The target was a toxin from Gammaproteobacteria.

Target sequence: MLEIKIRPLARKDLVEIWRYTAKTWGQPQADLYVTNISTQVSKLADNPTMGRSVDEIFTNCRLYPCGRHILLYQVAHQSLEIVRVLHQSMDVASQPLA

Starting nanobody, numbered sequentially along the chain: QVQLQESGGGLVQPGGSLRLSCAASGSSSSVFAMGWYRQPPGKQREWVATILVYDITFYADSVKGRFAISRDNAKNTVYLQMNDLKPEDTAVYYCNAFNEFRRSWGQGTQVTVSS

Structure prediction before any mutation:
């Protein structure tokens, strides 16, 4: 299992997801939703090739669907790095990284 | 099932500080979210702070900037550092843990902010 690293923009993405979910459906649902995202990240750390390569858009990046969001991540020798957590309706190519 | 033991409550003067602790035990399941709620005298229990995976933290507006939640994963313990305490912070503080679909609660610890 690779070491999991969360980039600053991905951390901000998770905070925003929690806040929106808590306002819309309450804090228990927000806790559950963000926890489920972390479970999928752990699955990716076990099998990092599960996501689709998007190297043609962003060098060394992959996408993996997770609920209503997608995980944009990179695989390093010893780590899985979560670059962004984007809503499924977003245009990935137009998003800033780091 | 997760068992929770709070400690660190007490009597403190306004402007003072306290640190609450909550030790989690008795479960092989992952504990994904831990937090603090409080019940002021004669009022309903209200949310105070939450710590999630990757040490992501959230605070109620009334305590933001004064309280800090943290976790020691090696000890399965969550902390609430309470600074600049005010009389309205007087309450029974409850630790809370979420694993899977169930929330577990501690017995509560009394915090009293009075002269």
């Amino acid at each position: 299992m690779l070491e999991i690293k969360i980039r600053p923009l991905a951390r901000k993405d998770l905070v925003e997801i929690w806040r929106y979910t808590a306002k819309t459906w309450g804090q228990p649902q927000a806790d559950l939703y963000v926890t489920n995202i972390s479970t999928q990240v752990s699955k990716l750390a076990d099998n990092p090739t599960m996501g689709r390569s998007v190297d043609e858009i962003f060098t060394n990046c992959r996408l993996y669907p997770c609920g209503r969001h997608i995980l944009l991540y990179q695989v390093a020798h010893q780590s899985l790095e979560i670059v962004r957590v984007l809503h499924q309706s977003m245009d990935v190519a137009s998003q800033p990284l780091a | 099932q997760v068992q929770l033991q709070e400690s660190g409550g007490g009597l403190v003067q306004p402007g003072g500080s306290l640190r609450l602790s909550c030790a989690a035990s008795g479960s092989s399941s992952s504990v994904f979210a831990m937090g603090w709620y409080r019940q002021p005298p004669g009022k309903q229990r209200e949310w105070v702070a939450t710590i999630l995976v990757y040490d992501i933290t959230f605070y109620a507006d009334s305590v933001k900037g004064r309280f800090a939640i943290s976790r020691d994963n090696a000890k399965n313990t969550v902390y609430l550092q309470m600074n600049d305490l005010k009389p309205e912070d007087t309450a029974v503080y409850y630790c809370n843990a979420f694993n899977e679909f169930r929330r577990s609660w501690g017995q509560g610890t009394q915090v009293t902010v009075s002269s």

All structures and binding effects here were computed, and confirming them would take experiments.

As long as p.Leu52Met and p.Val53Ile were both included, the binder was predicted to underperform the starting design, which remained the template. In the binder's CDR2, Leu52 had packed against target Trp18, Asp31 and Val34, and Val53 against target Ser38. The mutant gave no reliable pose, so why two such conservative swaps fared worse was unclear.

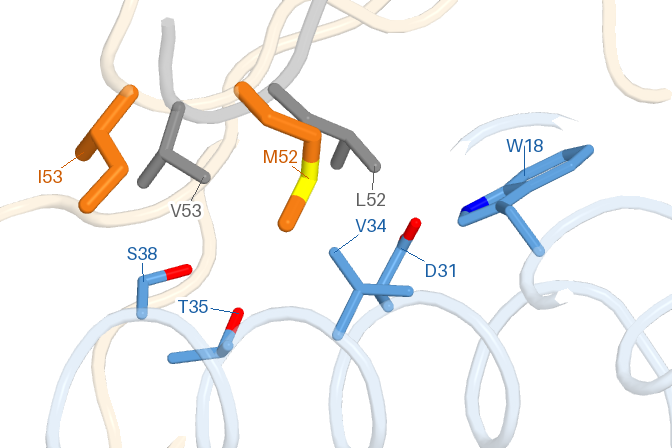
Close-up of p.Leu52Met and p.Val53Ile with target Trp18, Asp31, Val34 and Ser38, showing old side chains in gray, new ones in orange and target residues in blue. Here and below, any dashes link polar atoms that lie close in one sampled model; the text follows the consensus of the predictions, so the two can differ.

The predicted change in binding for p.Tyr54Trp with p.Phe58Val, both in CDR2, was a large increase, and this mutant became the template. Trp54 kept tyrosine's contacts with target Ile6, Leu14 and Ser38 and its backbone hydrogen bond to Arg11, while also reaching Ile4 and Val41. Val58 still met target Val15 and Trp18 and added Arg19, to which binder Tyr59 gained a backbone hydrogen bond. Wider coverage of nonpolar surface probably helped, though neither swap could be credited alone.

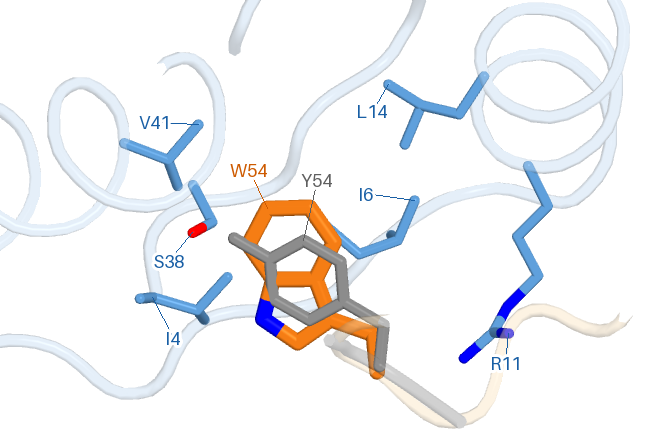
Close-up of p.Tyr54Trp with target Ile4, Ile6, Arg11, Leu14, Ser38 and Val41.

I'd call p.Val58Ser with p.Tyr59Leu a heavy loser for predicted binding. Ser58 still touched target Trp18, but traded valine's packing on Val15 and Arg19 for a hydrogen bond to Arg19. Leu59 kept the backbone bond to that arginine. A small polar side chain at 58 probably covered this stretch of helix too poorly.

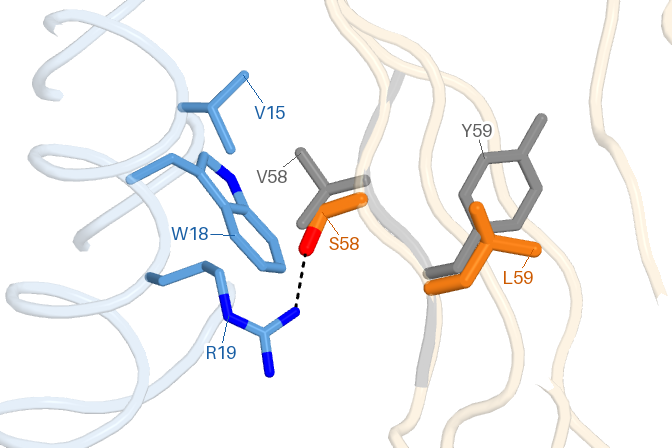
Close-up of p.Val58Ser and p.Tyr59Leu with target Val15, Trp18 and Arg19.

Modelled binding after p.Phe32Ile and p.Leu52Tyr deteriorated sharply. In CDR1, Ile32 touched target Thr35 as phenylalanine had. Tyr52 retained leucine's contact with target Trp18, added Val34 and hydrogen-bonded to Trp18 and Asp31. However, binder Ala33, Thr50 and Val53 lost their packing, and binder Lys64 came near the like-charged target Arg19. Accommodating the hydroxyl may have unsettled the surrounding fit.

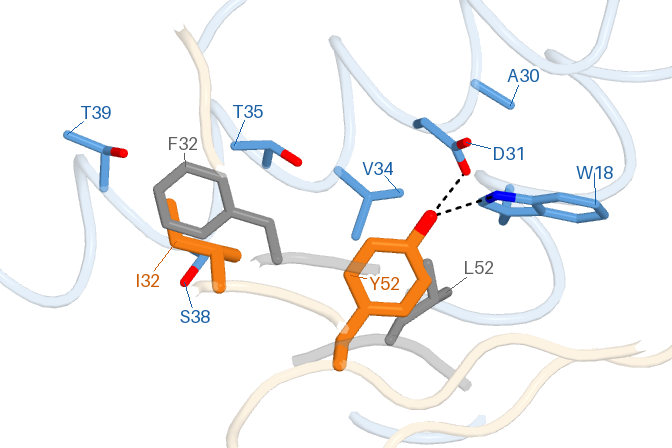
Close-up of p.Leu52Tyr and p.Phe32Ile with target Trp18, Asp31, Val34 and Thr35.

With p.Phe32Ala and p.Tyr59Trp, the computed association seemed to hold, and the template stayed. Even alanine reached target Thr35, and Trp59 preserved the backbone bond to target Arg19. Binder Glu100 gained contact with Thr35, while binder Thr50 lost Trp18 and Val58 lost Arg19. Neither swapped position appeared to depend on its original side chain.

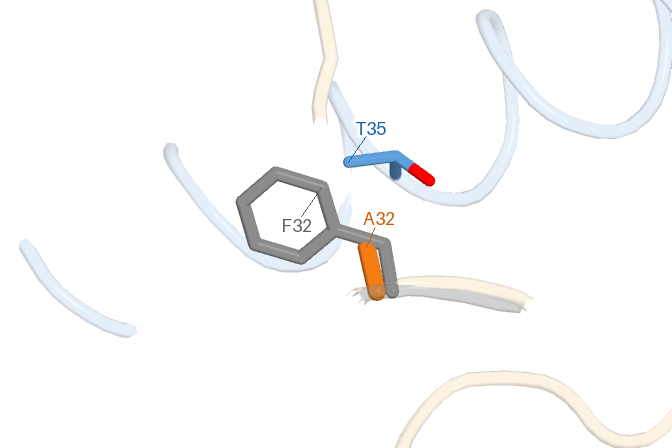
Close-up of p.Phe32Ala with target Thr35.

Following p.Ala33Val and p.Val53Gln, the complex showed improved predicted binding, and both swaps entered the template. The partners were unchanged: target Asp31 for position 33 in CDR1, and Ser38 for 53. Elsewhere, binder Asp55 gained a backbone hydrogen bond to target Arg11, and Phe98 reached Thr35. Valine may have filled its space better, while glutamine plausibly suited the polar serine.

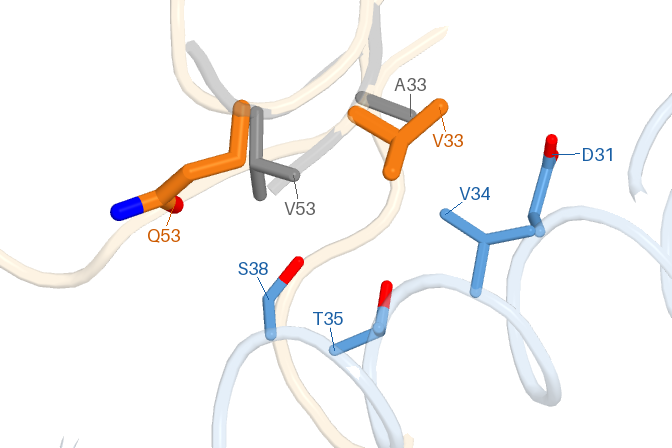
Close-up of p.Val53Gln and p.Ala33Val with target Asp31, Val34, Thr35 and Ser38.

As long as it carried p.Val58Pro and p.Phe98Thr, the binder was expected to trail the template. Pro58 held target Val15 and Trp18 but lost Arg19. In CDR3, Phe98 had spanned target Asp31, Leu32 and Thr35, whereas threonine reached only Asp31, adding a hydrogen bond there. Reduced packing at either site could have caused the decline.

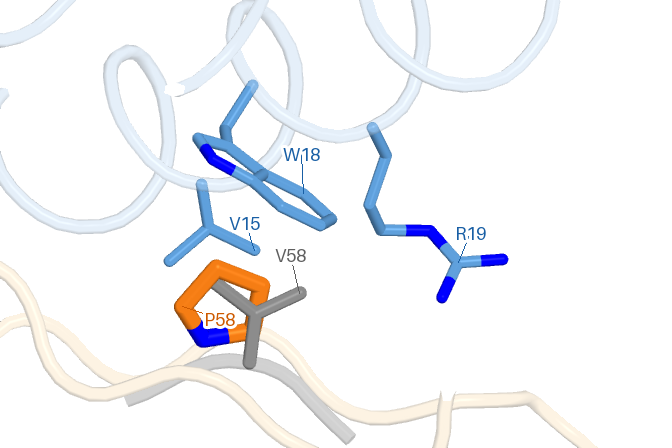
Close-up of p.Val58Pro with target Val15, Trp18 and Arg19.

For p.Thr57Ala with p.Arg103Gln, the predicted change in binding was essentially none, and neither swap was kept. Position 57 in CDR2 only grazed target Val15 either way. In CDR3, Gln103 stayed against target Pro28 and replaced arginine's salt bridge to Asp31 with a hydrogen bond, while framework Trp47 lost target Gln27. A neutral donor apparently served Asp31 adequately.

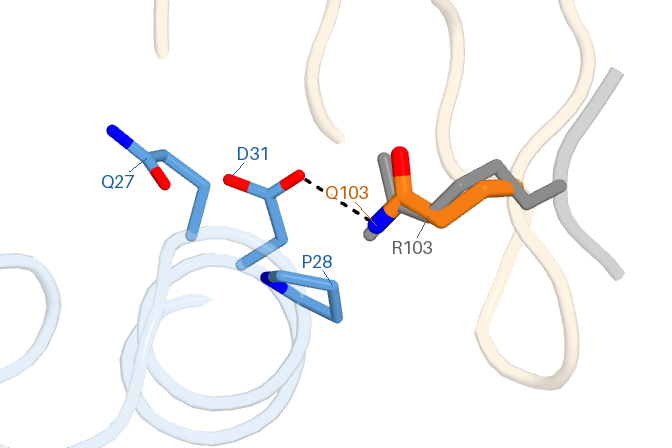
Close-up of p.Arg103Gln with target Gln27, Pro28 and Asp31.

I'd call p.Thr50Ile with p.Glu100Gln a winner for predicted binding, and the pair joined the template. In CDR2, Ile50 met target Trp18 as threonine had, but offered the ring a wholly nonpolar side chain. In CDR3, Glu100 had scarcely brushed target Leu32, whereas Gln100 rested on Thr35 and hydrogen-bonded to Asn36. Removing a negative charge from the vicinity of target Asp31 may also have helped.

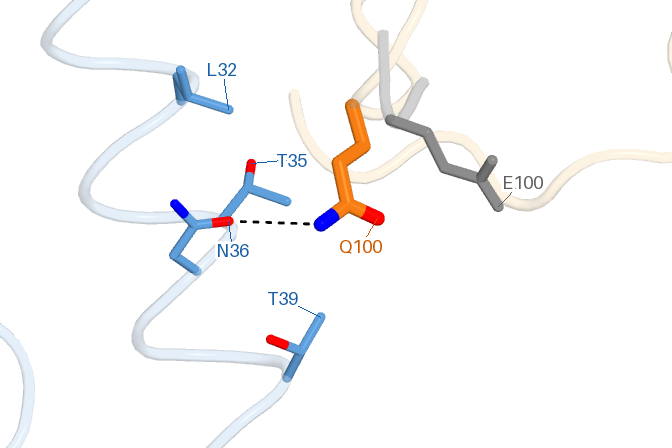
Close-up of p.Glu100Gln with target Leu32, Thr35 and Asn36.

Computed binding after p.Leu52Phe and p.Ile56Val remained comparable, so the template stood. Leu52 had by then touched only target Val34, and phenylalanine added Leu14 and Trp18. In CDR2, the shorter Val56 kept Leu14 but lost target Arg11, and binder Trp54 regained Leu14. Gains and losses may have cancelled. A ring evidently could fit at 52, which cast more suspicion on the earlier tyrosine's hydroxyl.

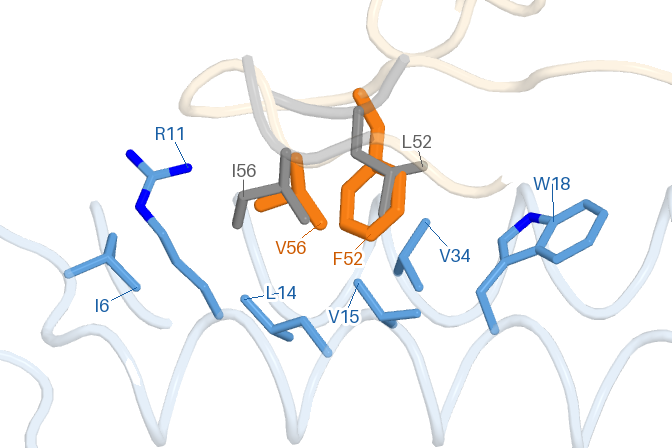
Close-up of p.Ile56Val and p.Leu52Phe with target Arg11, Leu14, Trp18 and Val34.

With p.Leu52Asp and p.Phe98Tyr, the modelled association seemed to deteriorate greatly. Asp52 gave up target Val34 and found no stable partner, while Tyr98 kept target Asp31 and Leu32 and added Thr35. Binder Gln53 and Arg103 also lost their packing on Ser38 and Pro28, respectively. The likelier cause was the aspartate, a negative charge placed near both nonpolar surface and Asp31.

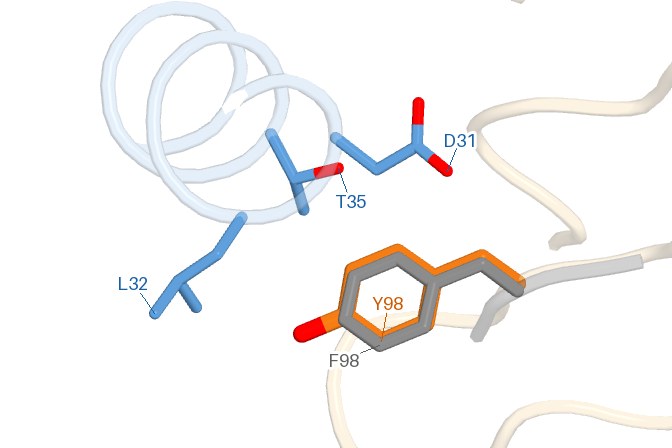
Close-up of p.Phe98Tyr with target Asp31, Leu32 and Thr35.

Following p.Asn96Gly and p.Phe98Pro, the complex showed impaired predicted binding. Glycine lost the marginal contact of Asn96 with target Asp31, and Pro98 kept Asp31 but no longer reached Leu32. Binder Gln100 and Arg103 stopped packing on target Thr35 and Pro28. Both swaps change backbone flexibility, so an altered CDR3 shape may have compounded the loss of the ring.

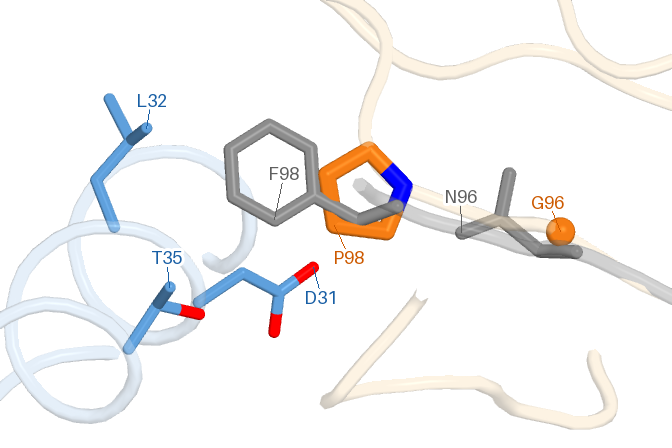
Close-up of p.Phe98Pro and p.Asn96Gly with target Asp31, Leu32 and Thr35.

As long as p.Phe32Lys and p.Trp54Phe came together, the binder was predicted to track the template closely, and the pair was not adopted. Lys32 still lay against target Thr35. Phe54 reproduced tryptophan's packing on target Ile4, Ile6, Ser38 and Val41 and its backbone bond to Arg11. The smaller ring seemed sufficient to span this patch between strand and helix.

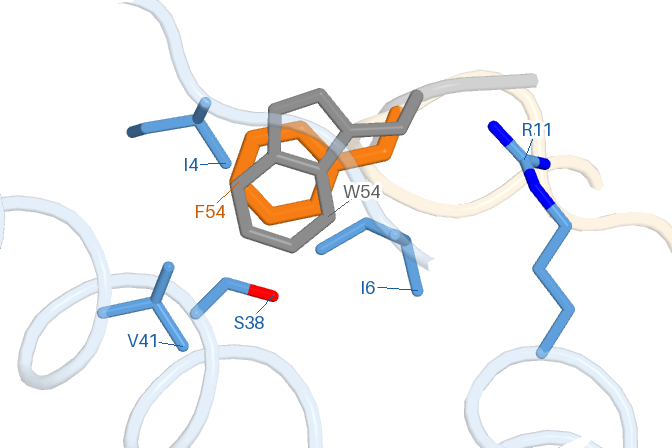
Close-up of p.Trp54Phe with target Ile4, Ile6, Arg11, Ser38 and Val41.

The computed effect of p.Ile56Gln with p.Phe98Leu on binding was a large decrease. Gln56 kept target Arg11 but exchanged Leu14 for Val15, and Leu98 kept target Asp31 but lost Leu32. Binder Tyr37 gained contacts with Gln27 and Asp31, Gln53 switched from packing to hydrogen bonding with Ser38, and Gln100 left Thr35. The new polar bonds apparently could not repay the lost contact with two target leucines.

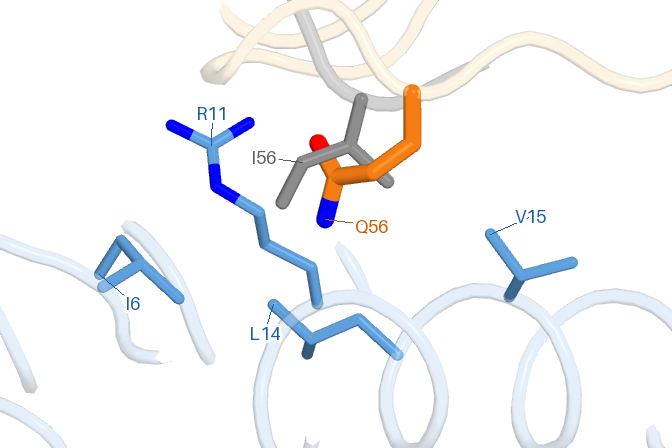
Close-up of p.Ile56Gln with target Arg11, Leu14 and Val15.

I'd call p.Trp54Met with p.Arg103Leu a loser for predicted binding, and by a wide margin. Met54 retained target Ile4, Ile6 and the backbone bond to Arg11, but lost Ser38 and Val41. Leu103 still met target Pro28 but, unlike arginine or glutamine, could offer Asp31 no polar partner. Either loss could have mattered.

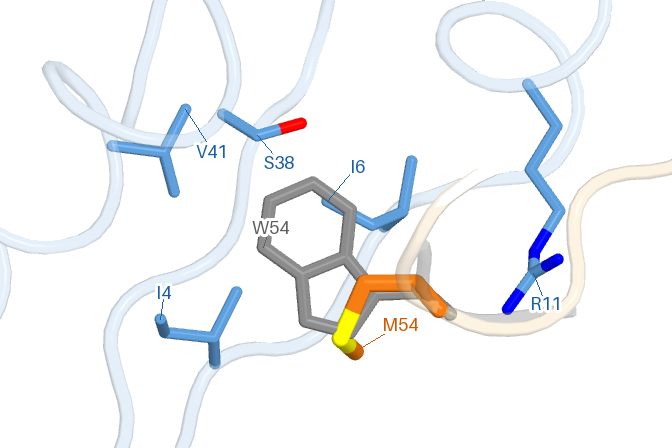
Close-up of p.Trp54Met with target Ile4, Ile6, Arg11, Ser38 and Val41.

Predicted binding after p.Phe32Leu and p.Tyr59Leu remained comparable, leaving the template in place. Leu32 kept target Thr35 and Leu59 kept the backbone bond to Arg19, although binder Val33 slipped off Asp31. This tolerance of Leu59 pointed to Ser58 as the main liability in their earlier pairing.

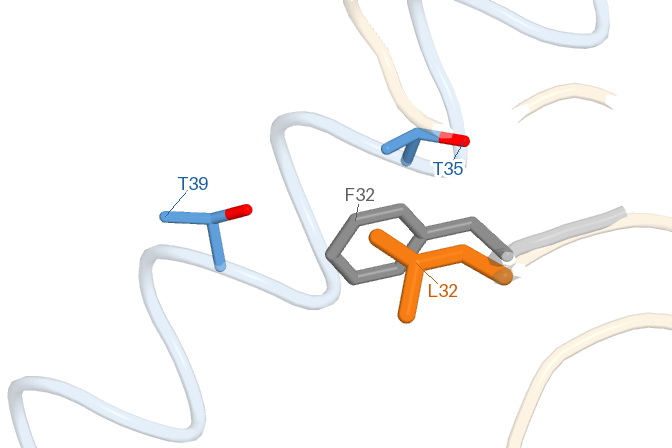
Close-up of p.Phe32Leu with target Thr35 and Thr39.

With p.Thr57Val and p.Tyr59Thr, the modelled association seemed to hold, and again the template was retained. Val57, like threonine, hardly reached target Val15. Thr59 made the same bond to target Arg19, consistent with an interaction that needed only the binder's backbone.

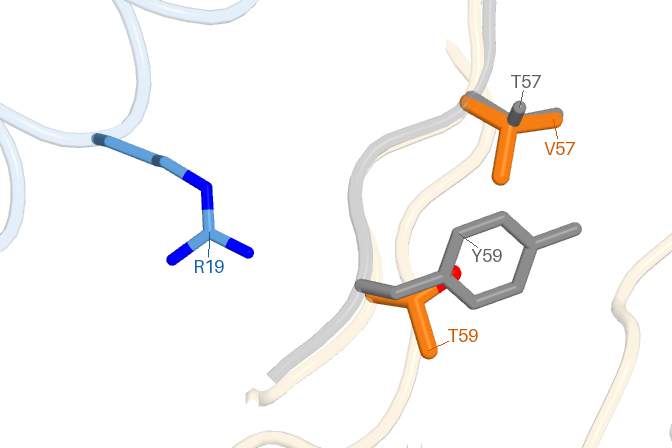
Close-up of p.Tyr59Thr and p.Thr57Val with target Arg19.

Following p.Val33Ala and p.Ile56Val, the complex showed impaired computed binding. Ala33 still touched target Asp31. Val56 again kept Leu14 and lost Arg11, while binder Trp54 picked up Leu14. Since Val56 had been tolerated before, the result hinted that valine's bulk at 33 mattered, although Phe52 might have masked a cost of Val56 in that earlier mutant.

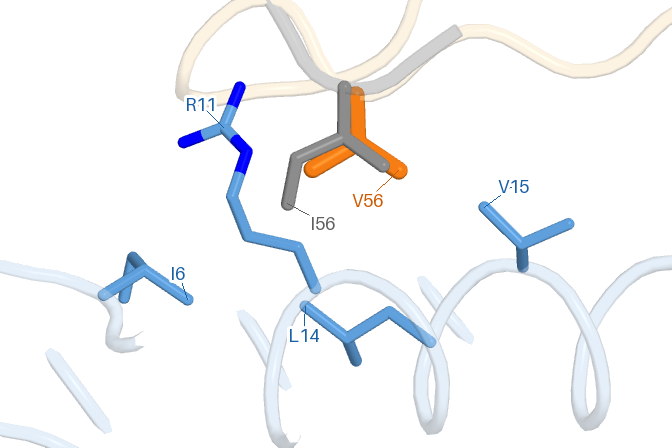
Close-up of p.Ile56Val with target Arg11, Leu14 and Val15.

The best design overall carried p.Ala33Val, p.Thr50Ile, p.Val53Gln, p.Tyr54Trp, p.Phe58Val and p.Glu100Gln. It was predicted to bind far better than the starting nanobody, with a confidently modelled interface.

Final sequence: QVQLQESGGGLVQPGGSLRLSCAASGSSSSVFVMGWYRQPPGKQREWVAIILQWDITVYADSVKGRFAISRDNAKNTVYLQMNDLKPEDTAVYYCNAFNQFRRSWGQGTQVTVSS

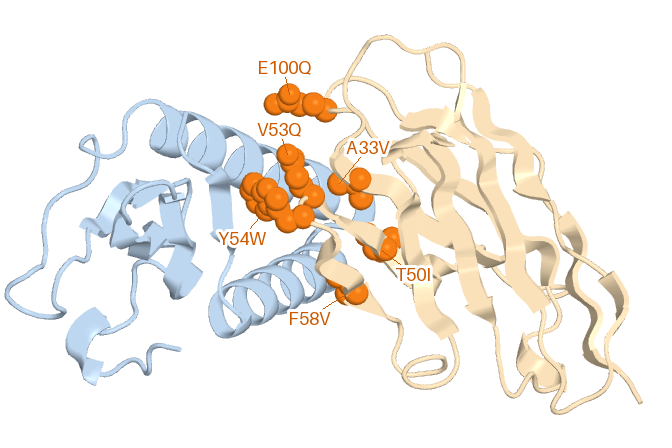
The whole final complex, with the target in pale blue, the binder in pale orange and side chains that differ from the start as orange spheres.

Because the swaps came in pairs, preferences at single positions remained inferences. The predictions chiefly favored a nonpolar CDR2 surface: tryptophan or phenylalanine at 54 across target Ile4, Ile6, Ser38 and Val41, isoleucine at 56 on Arg11 and Leu14, and valine at 58 on Val15, Trp18 and Arg19. Ile50 and framework Trp47 also covered target Trp18, while leucine or phenylalanine at 52 met Val34. Among polar contacts, Gln53 lay against target Ser38, and framework Asp61 formed a salt bridge with Arg19.

Around target Asp31, the predictions favored valine at binder position 33, phenylalanine at 98 reaching Leu32, glutamine at 100 for Thr35 and Asn36, and a hydrogen-bond donor, arginine or glutamine, at 103. Binder positions 32, 57 and 59 tolerated varied side chains. The choices to avoid, judged by the mutants that carried them, were polar or charged residues at 52, 56 and 58, a nonaromatic residue at 54 or 98, and a purely nonpolar one at 103. Hydrogen bonds gained at the expense of nonpolar packing repeatedly accompanied weaker predicted binding.